User: The target is a peptide ABC transporter substrate-binding protein from Cyanobacteriota, possibly just one domain of it.

Target sequence: MAQEFVSVSTDAPLPSVASQMQPPAPPNRECLKHILIGSPQVVRSTIHNLHVRGYAEVTAWSPLQPTTNPGEVMSVLLRYVVRE

Starting minibinder: SKMAFIRLVRRLISNKALSALQLAKKIRRALLDYAKELKDIGDPKDLDNISYAKFFAGDAKKYIRQIENGADKAEIKNKLYRLGEFISDYIEEN

Co-folded model of the target and the binder:
């Protein structure tokens, strides 16, 4: 099975590509949605730390958007992971 | 200064006439100059920002290499806008 990860930005256009492989049971990519909620400082610090650790670049996260709670922001990252 | 650096980065990402390569090089230079300015001052409170500026300068250098290797310039330019926004906001908060 494929051991590769595919990371995409939530703001990037994602082509819907029907890539036909020889199936009997395609190794599959599943979408993992990451949501960070907190103060802008904590959210950015977390995004930076994940980048330093090689998990995702800072630019892969959505722009920070306010939530309904004052002083709170949200950012989203979509990653497509291959099952092992 | 911190505010002078932040204003410079925000000005760079607002100038839509810059090429992706010009933008990446200017952002990298701004980060390196800021890190050097802080290092010359020698205030221990600036150690984290020196480290962050050097780290983000590495990101800008990576984009320069990607452009030189034929990566999509429009895609890289959009990433540079988002990087510059992230950097300026991060430094302003810290």
């Amino acid at each position: 099975m494929a051991q590769e990860f595919v990371s995409v930005s939530t703001d990037a256009p994602l082509p819907s590509v029907a890539s036909q492989m020889q199936p009997p049971a395609p190794p599959n990519r599943e979408c993992l949605k990451h949501i960070l909620i907190g103060s802008p400082q904590v959210v950015r610090s977390t995004i930076h730390n994940l980048h330093v650790r090689g998990y995702a670049e800072v630019t892969a996260w959505s722009p920070l958007q306010p939530t309904t709670n004052p002083g709170e922001v949200m950012s989203v990252l979509l990653r497509y992971v291959v099952r092992e | 200064s911190k505010m002078a650096f932040i204003r410079l980065v925000r000005r760079l990402i607002s100038n839509k006439a810059l090429s992706a390569l010009q933008l990446a090089k200017k952002i990298r230079r701004a980060l390196l100059d800021y890190a050097k300015e802080l290092k010359d001052i020698g205030d221990p409170k600036d150690l984290d920002n020196i480290s962050y500026a050097k780290f983000f300068a590495g990101d800008a250098k990576k984009y320069i290499r990607q452009i030189e290797n034929g990566a999509d310039k429009a895609e890289i330019k959009n990433k540079l806008y988002r990087l510059g926004e992230f950097i300026s906001d991060y430094i302003e908060e810290n």

Where is the site?

Model: Binder helices 3 and 4 face a mostly helical target patch that includes charged Arg44 and Glu57, polar His48, His51 and Thr59, and nonpolar Ile47, Val52 and Val58. All structures and binding outcomes here are computed, not measured.

User: What do Phe56His and Tyr90Asp do together?

Model: They are predicted to stabilize the complex, making this mutant the running best. His56 keeps a ring against target His48 and adds a hydrogen bond to it, while Asp90 touches target Arg44 but loses His48. The new bond may help, though neither mutation is tested alone.

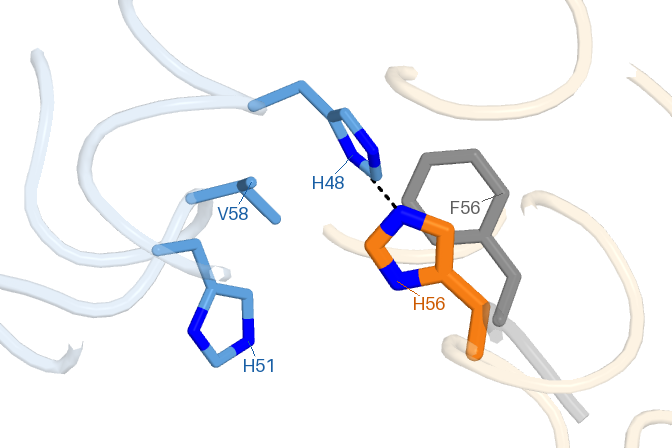
Phe56His near target His48, His51 and Val58, with the old side chain gray, the new one orange and target residues blue. Dashes in these pictures mark polar contacts in a single prediction; some don't hold up in repeat predictions, and the text doesn't count them.

User: And adding Asp59Glu, Asp89Arg and Asp90Asn?

Model: This mutant is predicted to bind worse and is dropped. Arg89 replaces a salt bridge to target Arg44 with a like charge. Glu59 sits near target Glu57, which loses its bridge to binder Lys62. Asn90 still touches Arg44, so repulsion seems the likelier cause.

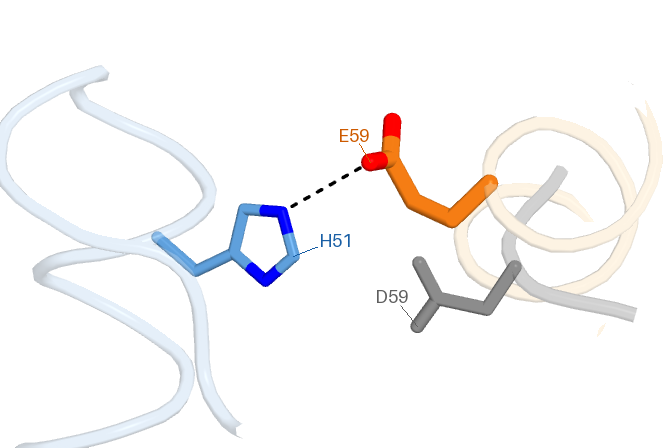
Asp59Glu beside target His51.

User: What about Arg82Thr, Leu83Ile and Glu93Thr?

Model: They are computed to be highly unfavorable, with no reliable placement of the binder. In the running best, Arg82 hydrogen-bonds to the backbone of target Thr59 and Trp61, Glu93 pairs with Arg44, and Leu83 only grazes the surface. Threonines may be too short for those links.

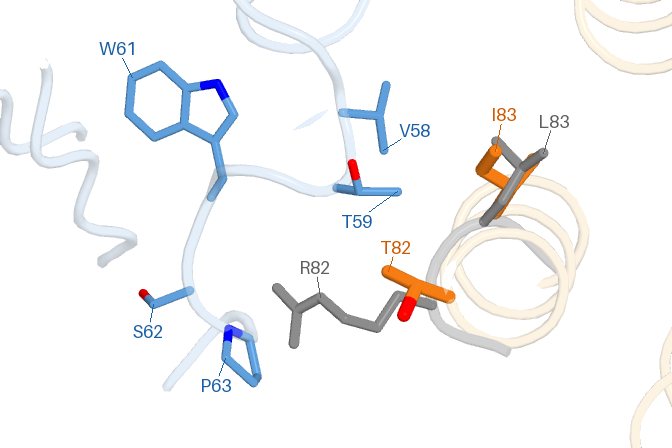
Arg82Thr and Leu83Ile near target Val58, Thr59, Trp61 and Pro63.

User: How do Lys79Gly and Asp90Asn fare?

Model: The pair is predicted to be strongly deleterious, and its pose is uncertain. Lys79 only brushes target Thr59, and Asp90 lies against Arg44. Glycine may loosen helix 4, while asparagine removes a complementary charge.

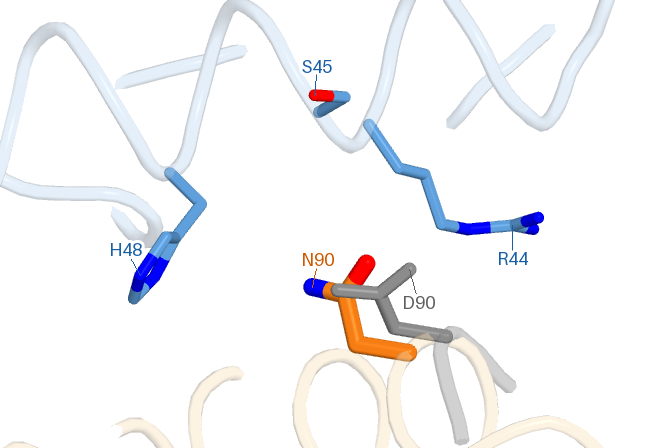
Asp90Asn, overlaid on the earlier pose, near target Arg44, Ser45 and His48.

User: Phe86Leu alone?

Model: It is predicted to destabilize the complex greatly, leaving no dependable pose. From helix 4, Phe86 nestles against target Arg44, Ile47, His48 and Val58. Leucine is hydrophobic too, but probably cannot cover the same surface.

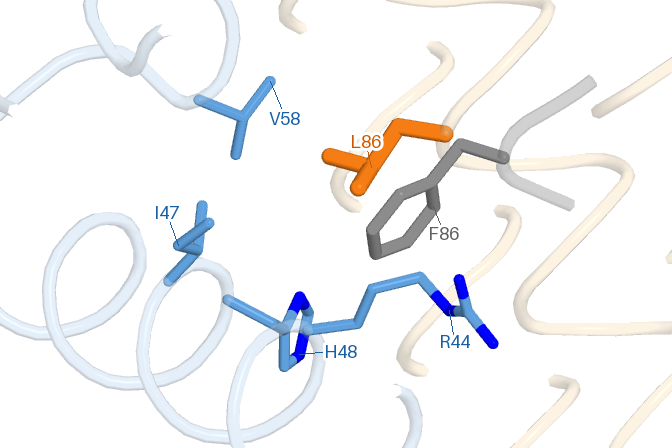
Phe86Leu among target Arg44, Ile47, His48 and Val58.

User: What does Glu93Arg do?

Model: The reversal is computed to be unfavorable. A salt bridge with target Arg44 gives way to neighboring positive charges, which presumably repel.

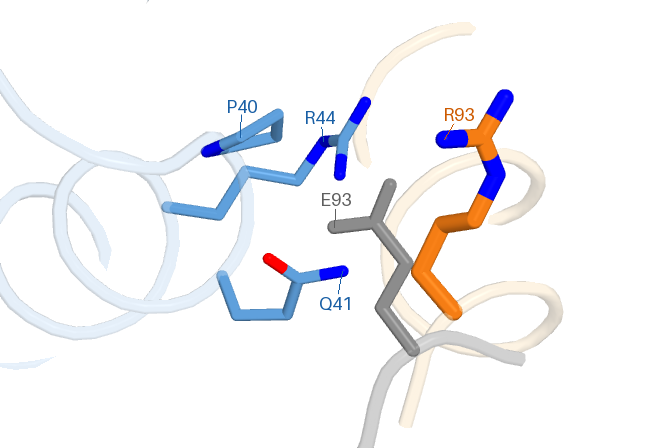
Glu93Arg near target Pro40, Gln41 and Arg44.

User: And Phe86Ser?

Model: This mutant is predicted to bind far worse and cannot be placed with confidence. Small, polar serine likely leaves bare the target surface that the ring covers.

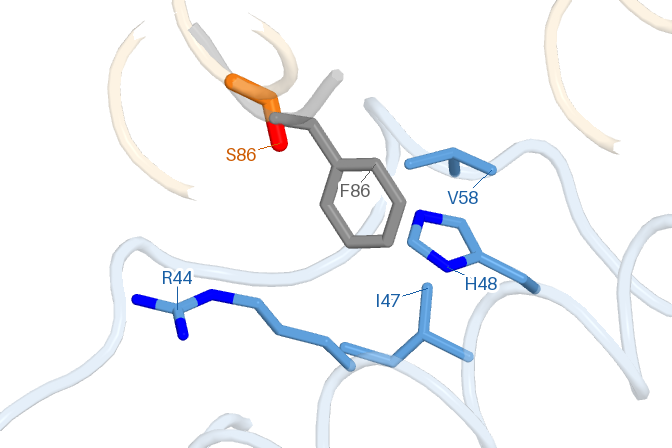
Phe86Ser among target Arg44, Ile47, His48 and Val58.

User: How about Phe55Val, in helix 3?

Model: It is predicted to be beneficial and joins the running best. Valine keeps contact with target His48 and Val52 but gives up His51, while binder Arg82 gains a salt bridge to target Asp11. A smaller side chain may let the helices settle differently.

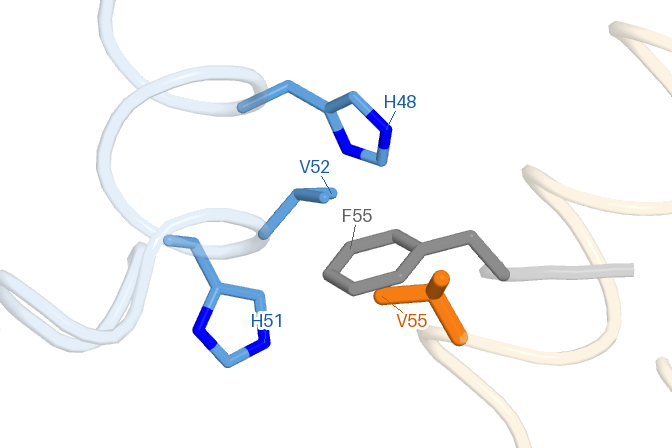
Phe55Val near target His48, His51 and Val52.

User: What happens with Val55Ala, Tyr63Ile and Asp89Leu?

Model: Together they are predicted to be severely deleterious. No trustworthy pose emerges, but they trim the side chain facing target His48 and Val52, remove the hydroxyl bonded to Thr59, and eliminate a charge paired with Arg44. Any of these could matter.

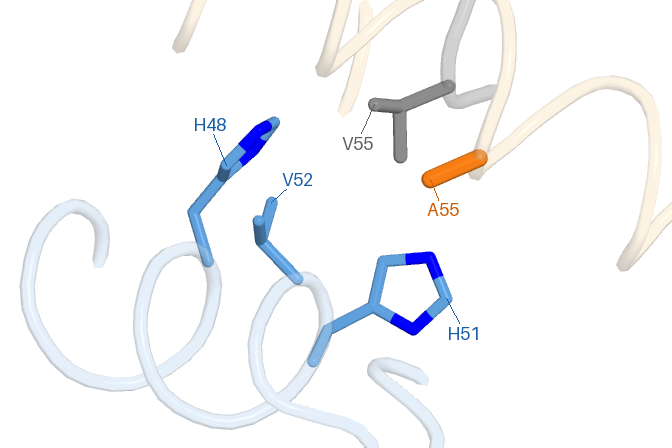
Val55Ala near target His48, His51 and Val52.

User: And Asp59Thr?

Model: It is computed to be favorable and is carried forward. Threonine keeps the hydrogen bond and packing with target His51. Binder His56 now also touches His51, and binder Leu83 rests on target Thr59. Shedding a negative charge near target Glu57 may help.

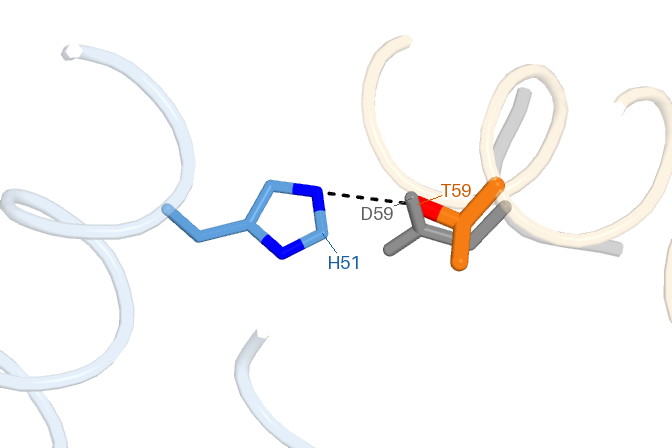
Asp59Thr beside target His51.

User: What about Phe86Met, Asp90Tyr and Glu93Gln?

Model: The mutant is predicted to bind worse, so the running best stands. Met86 retains target Ile47 and Val58 but loses Arg44, which Tyr90 only skims. Gln93 touches Gln41 and swaps the Arg44 salt bridge for a hydrogen bond. A looser hold on that arginine is a plausible cause.

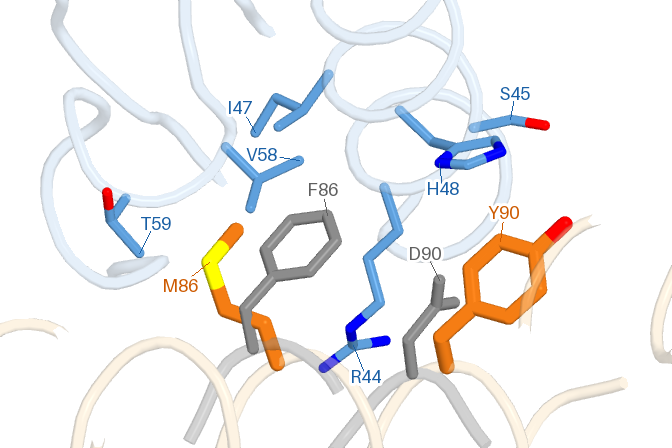
Phe86Met and Asp90Tyr near target Arg44, Ile47, His48 and Val58.

User: And Tyr52Phe, Thr59Ser and Asp90Tyr?

Model: These are predicted to stabilize the complex, and all are kept. Phe52 still lies on target His48, Ser59 preserves the His51 hydrogen bond, and Tyr90 leans on Arg44. Binder Asp89 gains packing with Arg44, and Glu93 with target Pro40 and Gln41. Helix 4 may sit more snugly, but no single mutation can be credited.

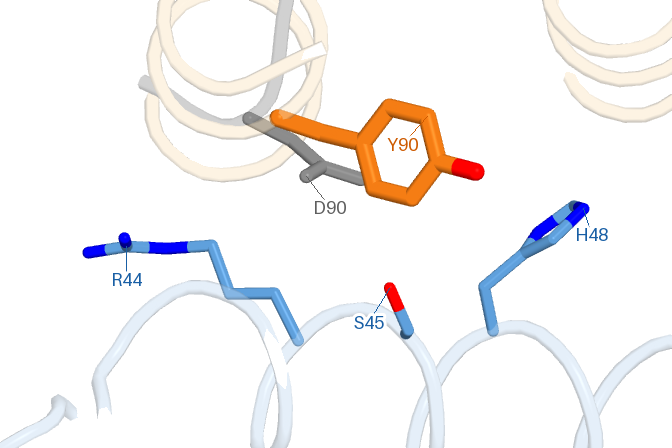
Asp90Tyr near target Arg44, Ser45 and His48.

User: What about Asn94Glu, at the binder's tip?

Model: It is predicted to be neutral and is not adopted. The hydrogen bond to target Gln41 disappears with no lasting replacement, suggesting that it contributes little.

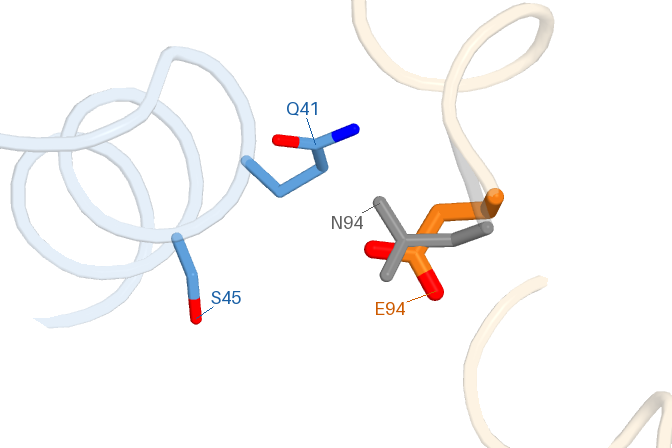
Asn94Glu near target Gln41 and Ser45.

User: Phe86Asn with Asp89Tyr?

Model: That combination is computed to be very unfavorable. Asn86 reaches only target Val58, losing Arg44, Ile47 and His48. Tyr89 touches Arg44 but cannot form a salt bridge. Both losses may contribute.

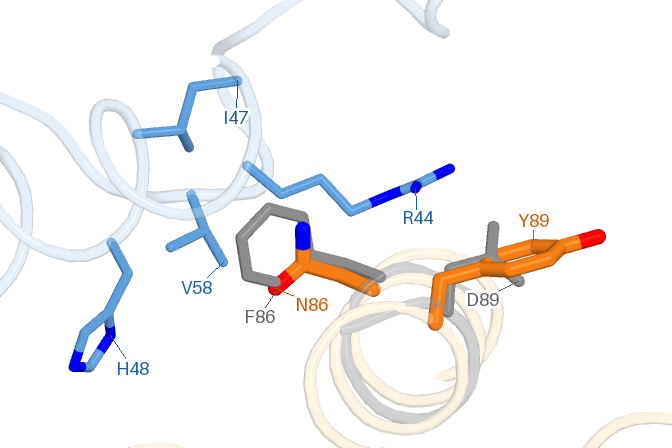
Phe86Asn and Asp89Tyr near target Arg44, Ile47, His48 and Val58.

User: How does Tyr63Leu fare?

Model: It is predicted to bind about as well, and Tyr63 stays. Leucine makes no persistent contact, so the hydrogen bond to target Thr59 appears dispensable here.

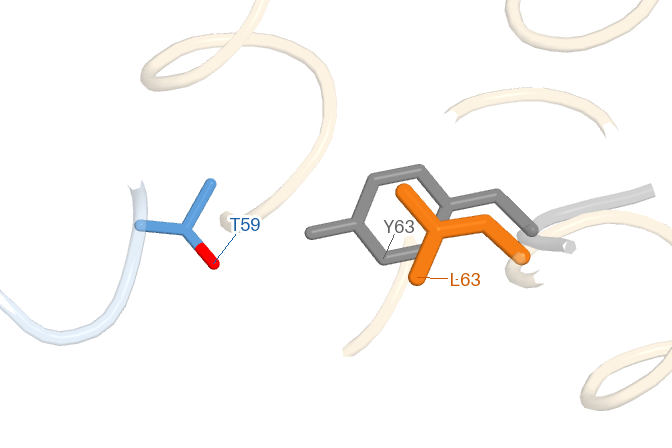
Tyr63Leu beside target Thr59.

User: And Phe52Gln, His56Ser and Lys79Asn?

Model: They are predicted to destabilize the complex. Gln52 hydrogen-bonds to target His48 and His51, but Ser56 loses histidine's packing and its bond to His48. Binder Ser59 switches from His51 to Glu57, while position 79 stays marginal. The new polar contacts apparently do not make up for the lost rings.

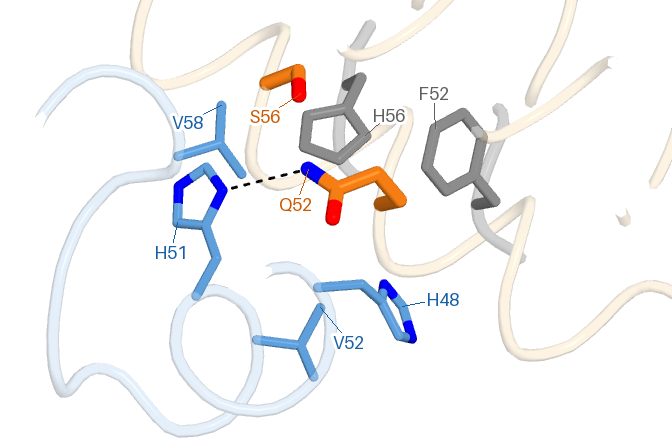
Phe52Gln and His56Ser near target His48, His51, Val52 and Val58.

User: What do Val55Asn and Glu93Met do?

Model: This mutant is predicted to bind much worse. Asn55 gains a hydrogen bond to target His51 but leaves Val52, and Met93 keeps only Gln41. Losing both nonpolar contact and an Arg44 salt bridge could explain it.

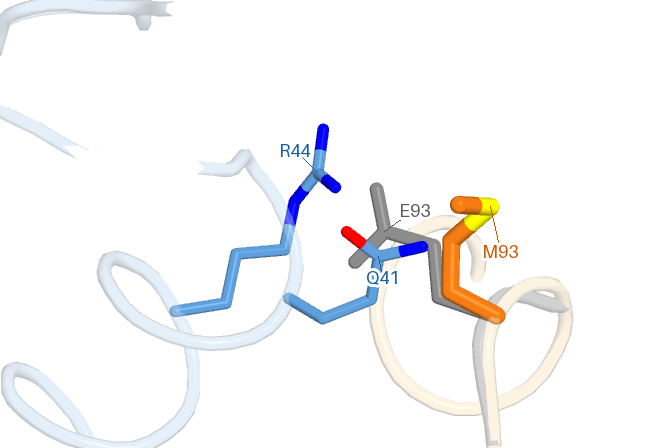
Glu93Met near target Gln41 and Arg44, with the old binder overlaid on the new pose.

User: Which design is best overall?

Model: It carries Tyr52Phe, Phe55Val, Phe56His and Asp59Ser, with position 90 back to tyrosine. It is predicted to bind far better than the start, with a confidently modelled interface.

Final sequence: SKMAFIRLVRRLISNKALSALQLAKKIRRALLDYAKELKDIGDPKDLDNISFAKVHAGSAKKYIRQIENGADKAEIKNKLYRLGEFISDYIEEN

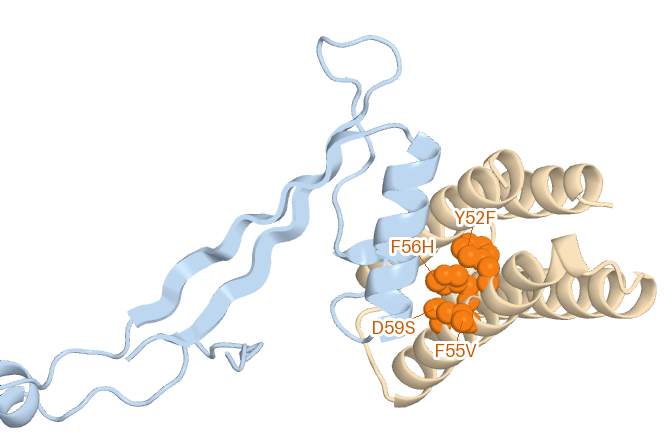
The whole final complex, with the target pale blue, the binder pale orange and side chains that differ from the start as orange spheres.

User: So what does this target want from a binder?

Model: On helix 4, the predictions favor Phe86 against target Arg44, Ile47, His48 and Val58, with acidic residues at 89 and 93 pairing with Arg44. The evidence is firmest for 86 and 93, each mutated alone. Arg82 reaches the target backbone, though its contribution is never isolated.

On helix 3, they favor compact, nonpolar Val55 beside target Val52, and a small, uncharged hydrogen-bonding residue at 59 for His51. Rings at 52 and 56 against His48 also seem preferred, judging from combined mutations.

They disfavor smaller or nonaromatic replacements for Phe86, positive charge near target Arg44 and, more tentatively, an acid at binder position 59.